A binder at this site on UPF0178 protein Clos_2709, from the Terrabacteria group, had to cover nonpolar side chains on the target's helices while accommodating the charged groups, many of them acidic, that lay among them. Nonpolar surfaces gain from shedding water, whereas charges pay for it unless they find a partner. All structures and binding outcomes described here were predicted by computation, and none was measured in an experiment.

Target sequence: MKILVDADGCPVKDIILKIAKKYHIKVVMVKNICHELHDDYAEIITVDQGRDVADITLINHTEKGDIVITQDYGVAAMALAKNAHAIHQNGWAYTDENIDELLMKRHMGQEIRRKHKKYTKIPKRTKEDDLQFERFLIHYLDENILKIRGHQDEI

Starting minibinder, 79 residues: NEEILRHLGEILDGLLGAIMGVMAAYDELRKQYREAKAAGDEERARRIKKIILELRTIRFHLLLSQYQVQEIYNEVAQQ

A model of the two together, with the target as the first chain:
């Protein structure tokens, strides 16, 4: 099991690294060649082109049971289809129940921006958002680690 | 090249339509699955579930293709 994230779009990289080190979980970070990222713990994959190349690369490295951290509903849907876990950087999980509605929102938002040359204003991220993500990820890892241990104990 | 961009745009429109179609089919198949389970028709429920899982895989490939074509579009547009 590993955690994958697009480093260029993720505001919680330091929180992910802190928690992953504590749980001894591999971290894979995908970044654009134009951005500097230095970390001794994470595996860094550098891509040459745009954000879509990073997303493609991230999904290609995603395996069953991995955790993808993303704000992109399409990336999340692809991760779920690979039987990976997907978590939003605001501290909630993508599920088979919520992903269809979120994908519809993504497509509708794209049409509105194209037609009206208008974008949805997104509130600035706060320290409370960071704390919510941290608490959620810790709880989520505890739940998943207990499941893995339970299955192994039943052998 | 504007002609290439036009064709790539047509591909993106088609992929969007296909993704929307898959999501609509999902909603109907889930309804039918619940009906089959409520009726105790386990064989029908199992066939419907298999189709749902196959469409989930199709949606994965449609989404991946959408990202790939968008990247090509962006690259051509920069030239």
């Amino acid at each position: 099991m590993k955690i994958l994230v697009d480093a260029d779009g993720c505001p919680v990289k330091d929180i992910i690294l802190k928690i992953a080190k504590k749980y001894h979980i591999k971290v894979v970070m995908v970044k654009n060649i134009c951005h500097e990222l230095h970390d001794d713990y994470a595996e860094i994959i550098t891509v040459d082109q745009g954000r879509d190349v990073a997303d493609i690369t991230l999904i290609n490295h995603t395996e069953k049971g991995d955790i993808v951290i993303t704000q992109d509903y399409g990336v999340a849907a692809m991760a779920l289809a690979k039987n990976a876990h997907a978590i939003h950087q605001n501290g909630w999980a993508y599920t088979d129940e919520n992903i269809d509605e979120l994908l519809m929102k993504r497509h509708m938002g794209q049409e509105i921006r194209r037609k009206h040359k208008k974008y949805t204003k997104i509130p600035k991220r706060t320290k409370e958002d960071d704390l919510q993500f941290e608490r959620f990820l810790i709880h989520y890892l505890d739940e998943n680690i207990l499941k893995i241990r339970g299955h192994q104990d039943e052998i | 090249n504007e002609e290439i961009l036009r064709h790539l745009g047509e591909i993106l429109d088609g992929l969007l339509g296909a993704i929307m179609g898959v999501m609509a089919a999902y909603d109907e198949l889930r309804k039918q699955y619940r009906e089959a389970k409520a009726a105790g028709d386990e064989e029908r429920a199992r066939r419907i579930k298999k189709i749902i899982l196959e469409l989930r895989t199709i949606r994965f490939h449609l989404l991946l293709s959408q990202y790939q074509v968008q990247e090509i579009y962006n690259e051509v547009a920069q030239q």

The binder engaged the target with two helices. On helix 1, Leu16, Met20 and Met23 lay along the target's Leu103, Met104 and His107. On helix 2, Phe60, Leu63, Leu64 and Tyr67 covered the surface around the target's Ile56, Met78 and Ala81. Binder arginines formed salt bridges with the target's Asp96 and Asp100. This sequence was the initial working design, meaning the best so far, from which each mutant was made and against which it was judged.

The first mutant combined L64H and E71K, and computed binding went down. The binder's Leu64 had rested against the target's Ile56, while Glu71 had touched Val53 and sat near the like charge of Asp52. The mutant could not be placed reliably on the target. Lysine would seem a better neighbour for an aspartate, so suspicion fell on the polar histidine, although the paired changes left that unproven.

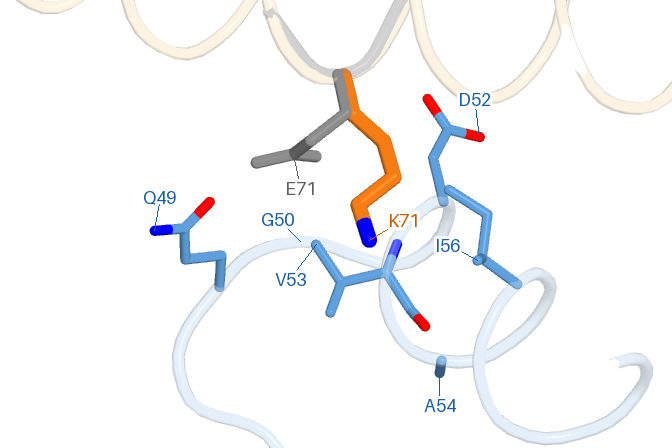
E71K, overlaid on the earlier pose near target Asp52 and Val53, with the old side chain in gray, the new one in orange and target residues in blue. In every panel, a dashed line is a polar contact in that particular model; a bond that most other predictions lack is treated as absent in the text.

Q66R with E75S also lowered computed binding. The binder's Gln66 had hydrogen-bonded to the target's Arg106, whereas Glu75 had no lasting partner. Putting an arginine beside another may have exchanged that bond for repulsion, but the mutant's placement was too uncertain to tell.

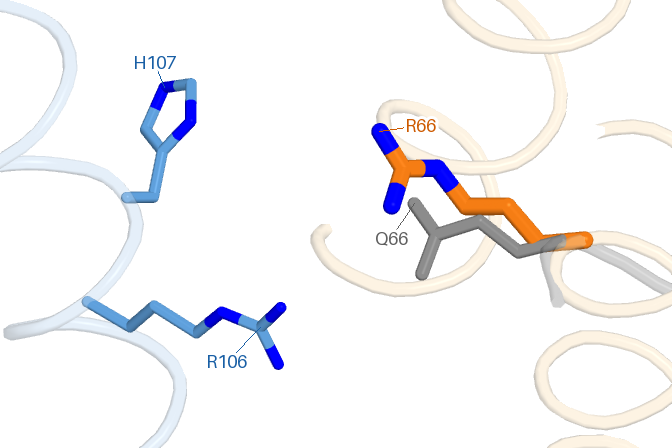
Q66R on the binder, with target Arg106 and His107.

With Y26R, computed binding went up. Tyr26, on binder helix 1, had only grazed the target's Asp100, and the arginine formed a salt bridge with it. A long, positively charged side chain probably made better use of this acidic neighbour than an aromatic ring could. Arg26 entered the working design.

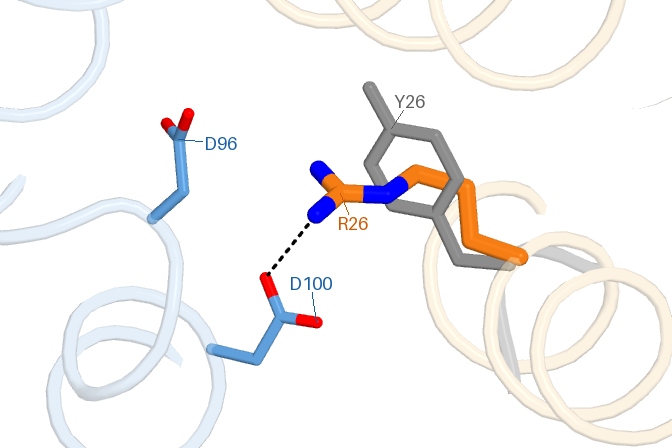
Y26R beside target Asp96 and Asp100.

Computed binding fell steeply when L64I was paired with Y67E. The binder's Tyr67 had spread across the target's Ile56, Gly74, Val75, Met78 and nearby aspartates, hydrogen-bonding to Asp72 and the Val75 backbone. Leu64 had shared Ile56 and Met78 with it. No dependable pose emerged for the mutant. Glutamate plausibly sacrificed packing and brought negative charge among acids, though isoleucine's different branching may also have mattered.

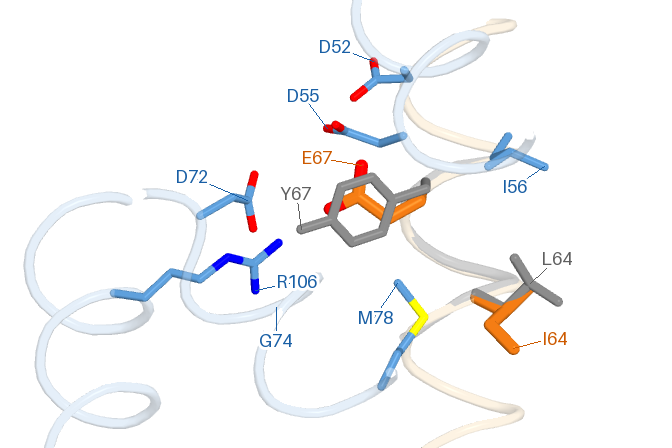
Y67E and L64I, overlaid on the earlier pose near target Asp55, Ile56, Asp72 and Met78.

L16Q alone sent computed binding sharply down. Leu16, on binder helix 1, had leaned against the target's His107, and the glutamine mutant had no well-defined position on the target. A neutral amide may have given up that packing without supplying enough in return, but the old contact hardly explained so large a drop.

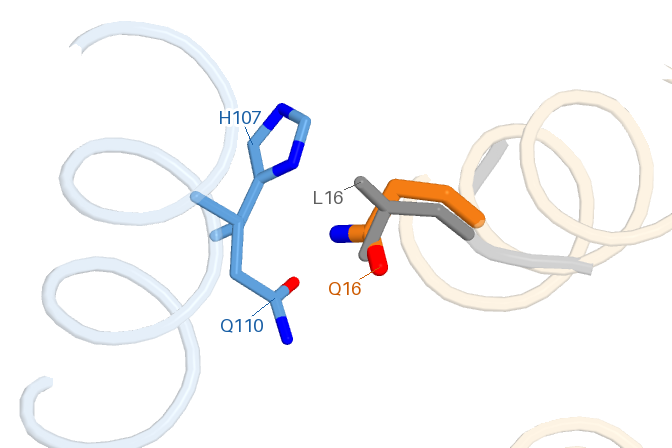
L16Q, overlaid on the earlier pose beside target His107 and Gln110.

The mutant carrying T57Q and E71A raised computed binding, and both mutations were kept. On binder helix 2, Gln57 just brushed the target's Ala81, where threonine had made no consistent contact. Ala71 retained little contact with the target's Val53 but removed the negative charge beside Asp52. Relief of repulsion seemed the likelier explanation, although neither mutation was tested alone.

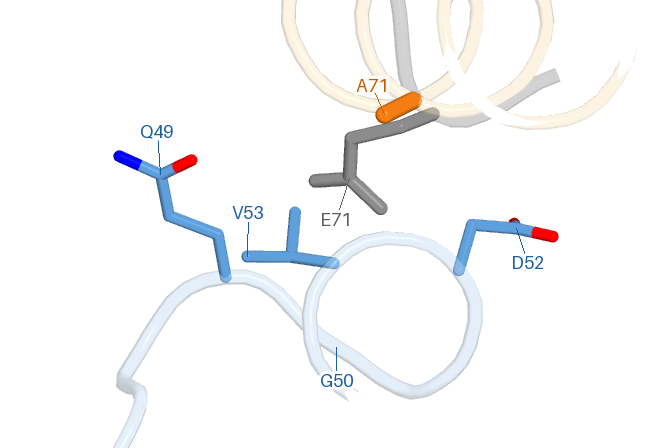
E71A near target Asp52 and Val53.

L16E brought computed binding up and joined the working design. Like leucine, the glutamate lay against the target's His107, but it added a hydrogen bond to that ring and a salt bridge to Arg106. Since the similarly sized glutamine had fared so poorly in a nearly identical binder, the benefit probably came from negative charge, with polarity alone being insufficient.

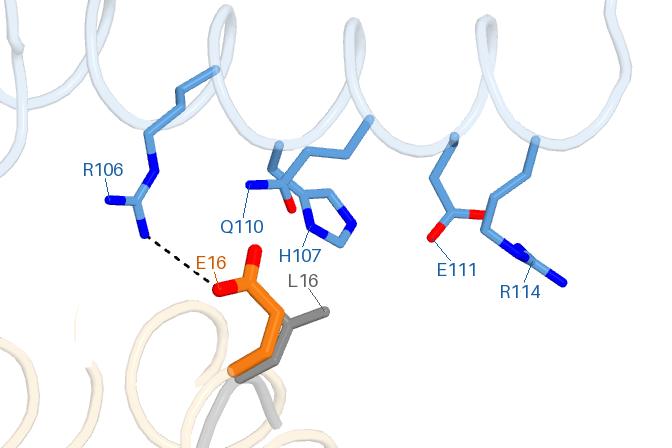
L16E with target Arg106, His107 and Gln110.

After L64A, computed binding dropped a long way. The binder's Leu64 had fitted against the target's Ile56 and Met78, which alanine's methyl group scarcely reached. This single mutation suggested that the position needed enough nonpolar bulk to fill the space between the helices.

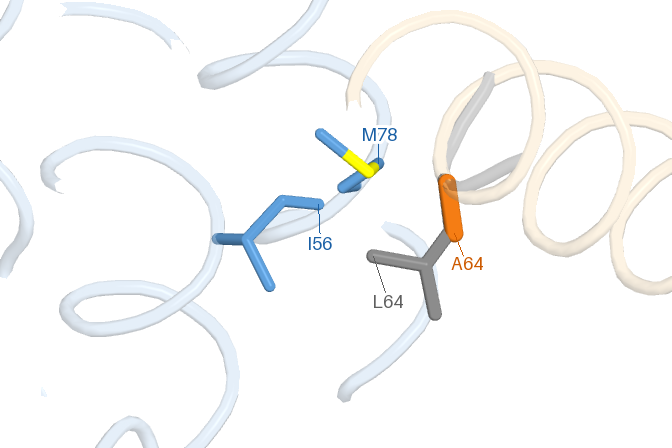
L64A opposite target Ile56 and Met78.

M23W together with L63R drove computed binding far down. The binder's Met23 had contacted the target's Asp100, Leu103 and Met104, while Leu63 had covered Gly74 and Met78. The modelled complex was too uncertain to reveal new contacts. Tryptophan might have crowded its neighbours, arginine might have buried a charge on a nonpolar surface, or both.

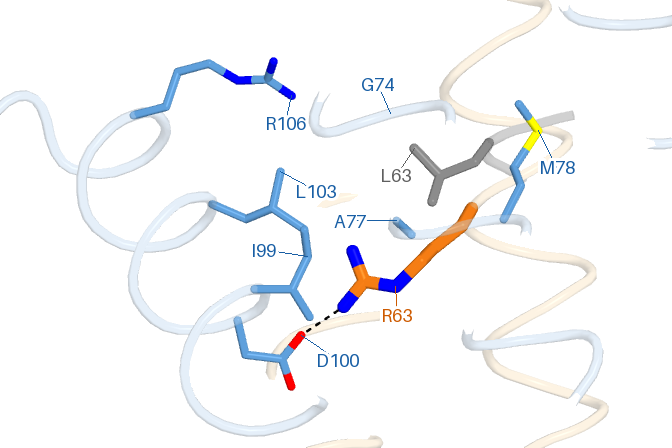
L63R among target Gly74, Met78, Leu103 and Arg106.

Computed binding rose with M23V, which was carried forward. The smaller valine still touched the target's Asp100 and Leu103, though in this model it no longer reached Met104. Meanwhile, the binder's Met20 gained contact with Leu103, and Arg26 settled against Asp100 and added a salt bridge to Asp96. A compact side chain may have let its neighbours fit more closely.

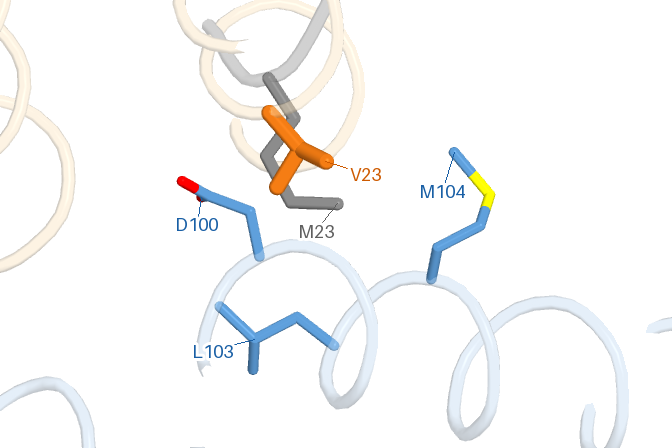
M23V against target Asp100, Leu103 and Met104.

Combining D27M and Q70R moved computed binding up, and this mutant became the working design. The binder's Asp27, by then without a steady partner, gave way to a methionine that lay against the target's Asp100. Arg70 preserved glutamine's contact with the target's Asp52 and added a salt bridge. Elsewhere, the binder's Arg30 lost its bridge to Asp100 but gained packing against Asp96, and Asn74 lost a hydrogen bond to Asp52. Both mutations made the binder's charge more complementary to these acids, so either could have helped.

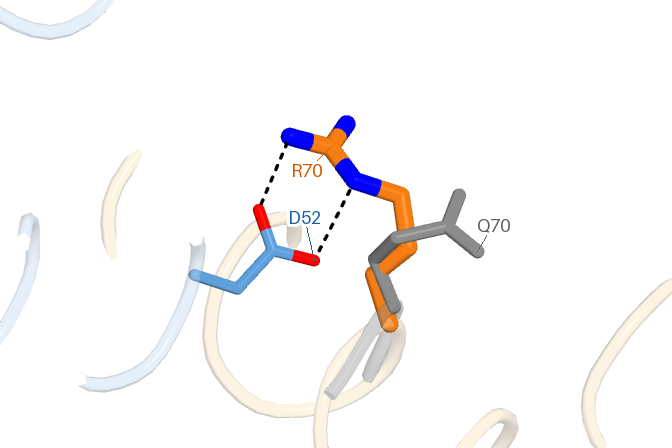
Q70R next to target Asp52.

F60D caused a large fall in computed binding. The ring of the binder's Phe60 had nestled among the target's Ile59, Met78, Ala81 and Lys82, of which aspartate retained only Ala81. The binder shifted, and on helix 1 Glu16 and Val23 lost their packing against His107 and Leu103, respectively. The ring appeared to anchor the binder in a way that a small, charged group could not.

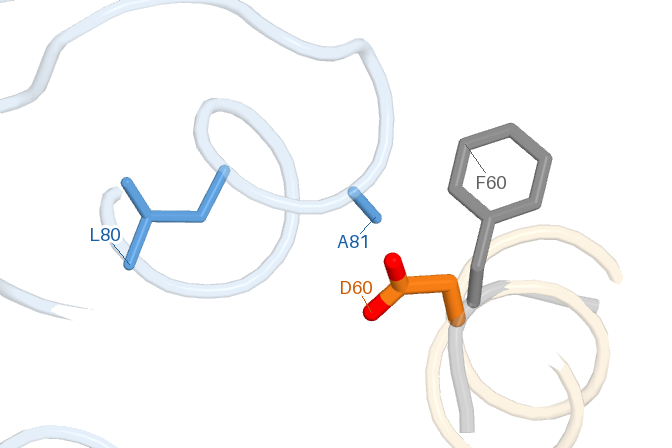
F60D near target Leu80 and Ala81, with the old binder overlaid on the new pose.

M20L and L53S left computed binding essentially unchanged, so the working design stood. The binder's Leu20 covered the target's Met104 and His107 as methionine had, suggesting that either nonpolar chain could serve. Ser53 gave up only a glancing contact with the target's Asp96, while the binder's Arg56 and Arg59 lost some packing.

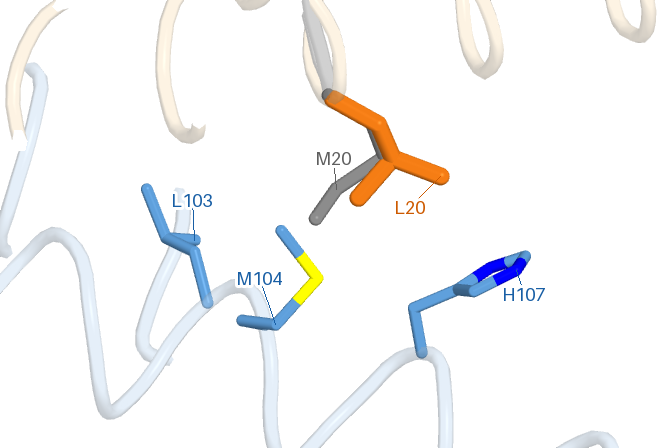
M20L with target Leu103, Met104 and His107.

Computed binding also held steady with L53K and N74K, and neither was retained. The binder's Lys53 lost leucine's faint contact with the target's Asp96, while Lys74 turned a marginal contact with Asp52 into a salt bridge. That bridge may have added little because the binder's Arg70 already paired with the same aspartate.

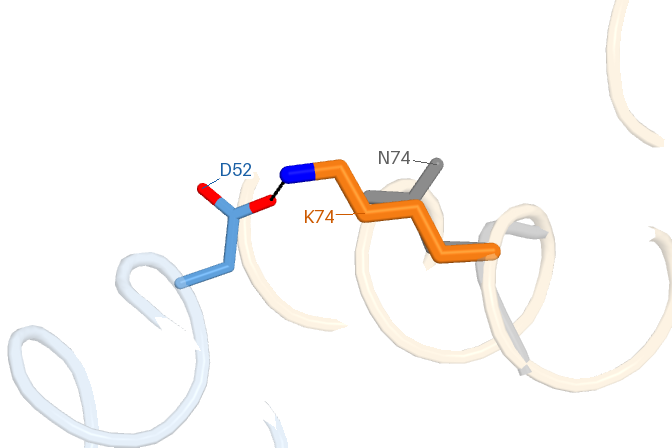
N74K beside target Asp52.

R56E made no appreciable difference to computed binding and was not adopted. The binder's Arg56 had formed a salt bridge with the target's Asp96 and hydrogen bonds with Asn83 and the Leu80 backbone. Glutamate kept only the packing against Ala81 and placed a like charge near Asp96. The contacts did not explain why this reversal was tolerated.

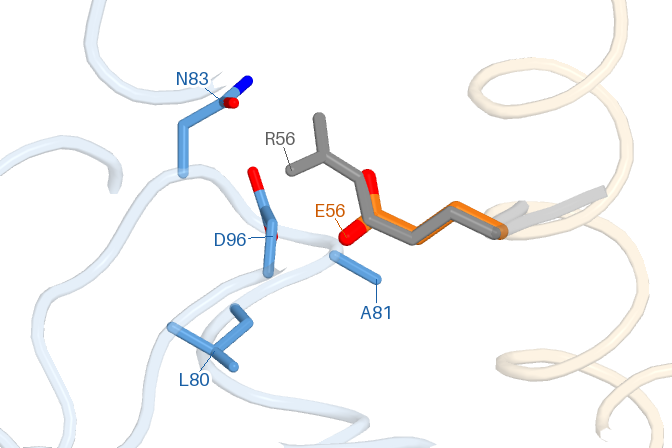
R56E among target Leu80, Ala81, Asn83 and Asp96.

When R56W came with Q68K, computed binding declined. The binder's Trp56 lay against the target's Leu80, Ala81 and Asp96 without arginine's polar bonds, and Lys68 touched Ile56 as glutamine had. The binder's Arg30 also traded a salt bridge with Glu97 for one with Asp100. Because glutamate at position 56 had lost the same bonds harmlessly, tryptophan's bulk or lysine's charge beside a nonpolar residue seemed more plausible causes.

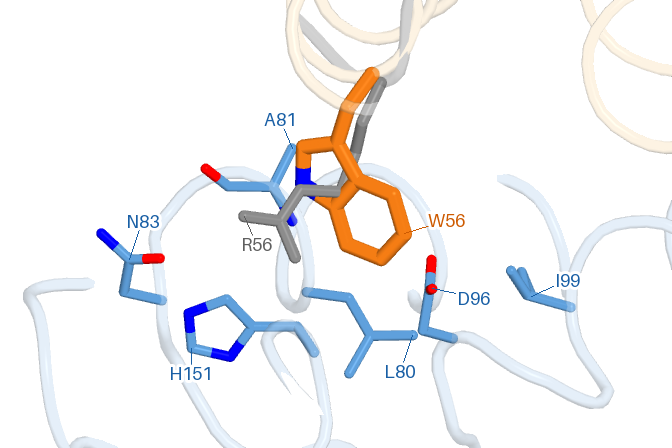
R56W with target Leu80, Ala81, Asn83 and Asp96.

Y67R kept computed binding about level, and tyrosine stayed in the working design. The binder's Arg67 still lay against the target's Asp55, Ile56 and Met78 and formed salt bridges with Asp55 and Asp72. Those attractions may have been offset by lost contact with Gly74 and Val75 and by the nearby positive charge of the target's Arg106.

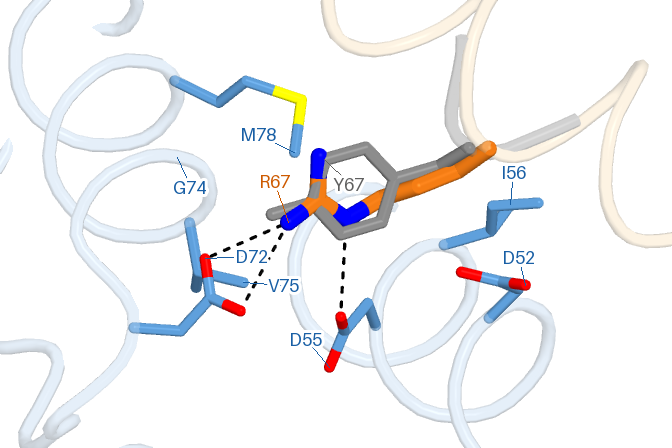
Y67R among target Asp55, Ile56, Asp72 and Met78.

The best design overall carried L16E, M23V, Y26R, D27M, T57Q, Q70R and E71A, and its computed binding was far above that of the start.

Final sequence: NEEILRHLGEILDGLEGAIMGVVAARMELRKQYREAKAAGDEERARRIKKIILELRQIRFHLLLSQYQVRAIYNEVAQQ

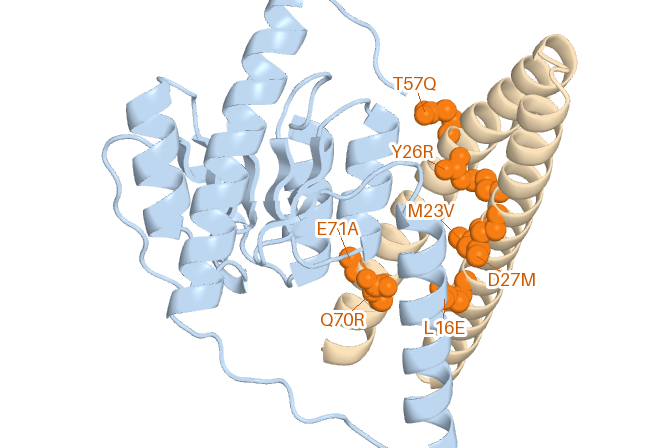
The whole final complex, with the target in pale blue, the binder in pale orange and the side chains that differ from the start as orange spheres.

The predictions favored a substantial nonpolar centre on binder helix 2, facing the target's Ile56, Ile59, Met78 and Ala81. Single mutations supported the ring of Phe60 and the bulk of Leu64, while the case for Leu63 rested on a double mutant. Position 67 accepted tyrosine or arginine, both able to pack and to donate hydrogen bonds to nearby acids. On helix 1, compact Val23 and a nonpolar residue at position 20 suited the target's Leu103, Met104 and His107.

Around that centre, the predictions favored matching charge locally: binder Arg26 by the target's Asp96 and Asp100, and binder Glu16 by Arg106 and His107. Paired mutations also supported arginine at binder position 70 and uncharged residues at 27 and 71, although not every salt bridge brought a benefit. The clearest things to avoid were aspartate at 60, alanine at 64 and glutamine at 16. With less certainty, the predictions also argued against an acid at 67, arginine at 63 or 66, histidine at 64 and tryptophan at 23.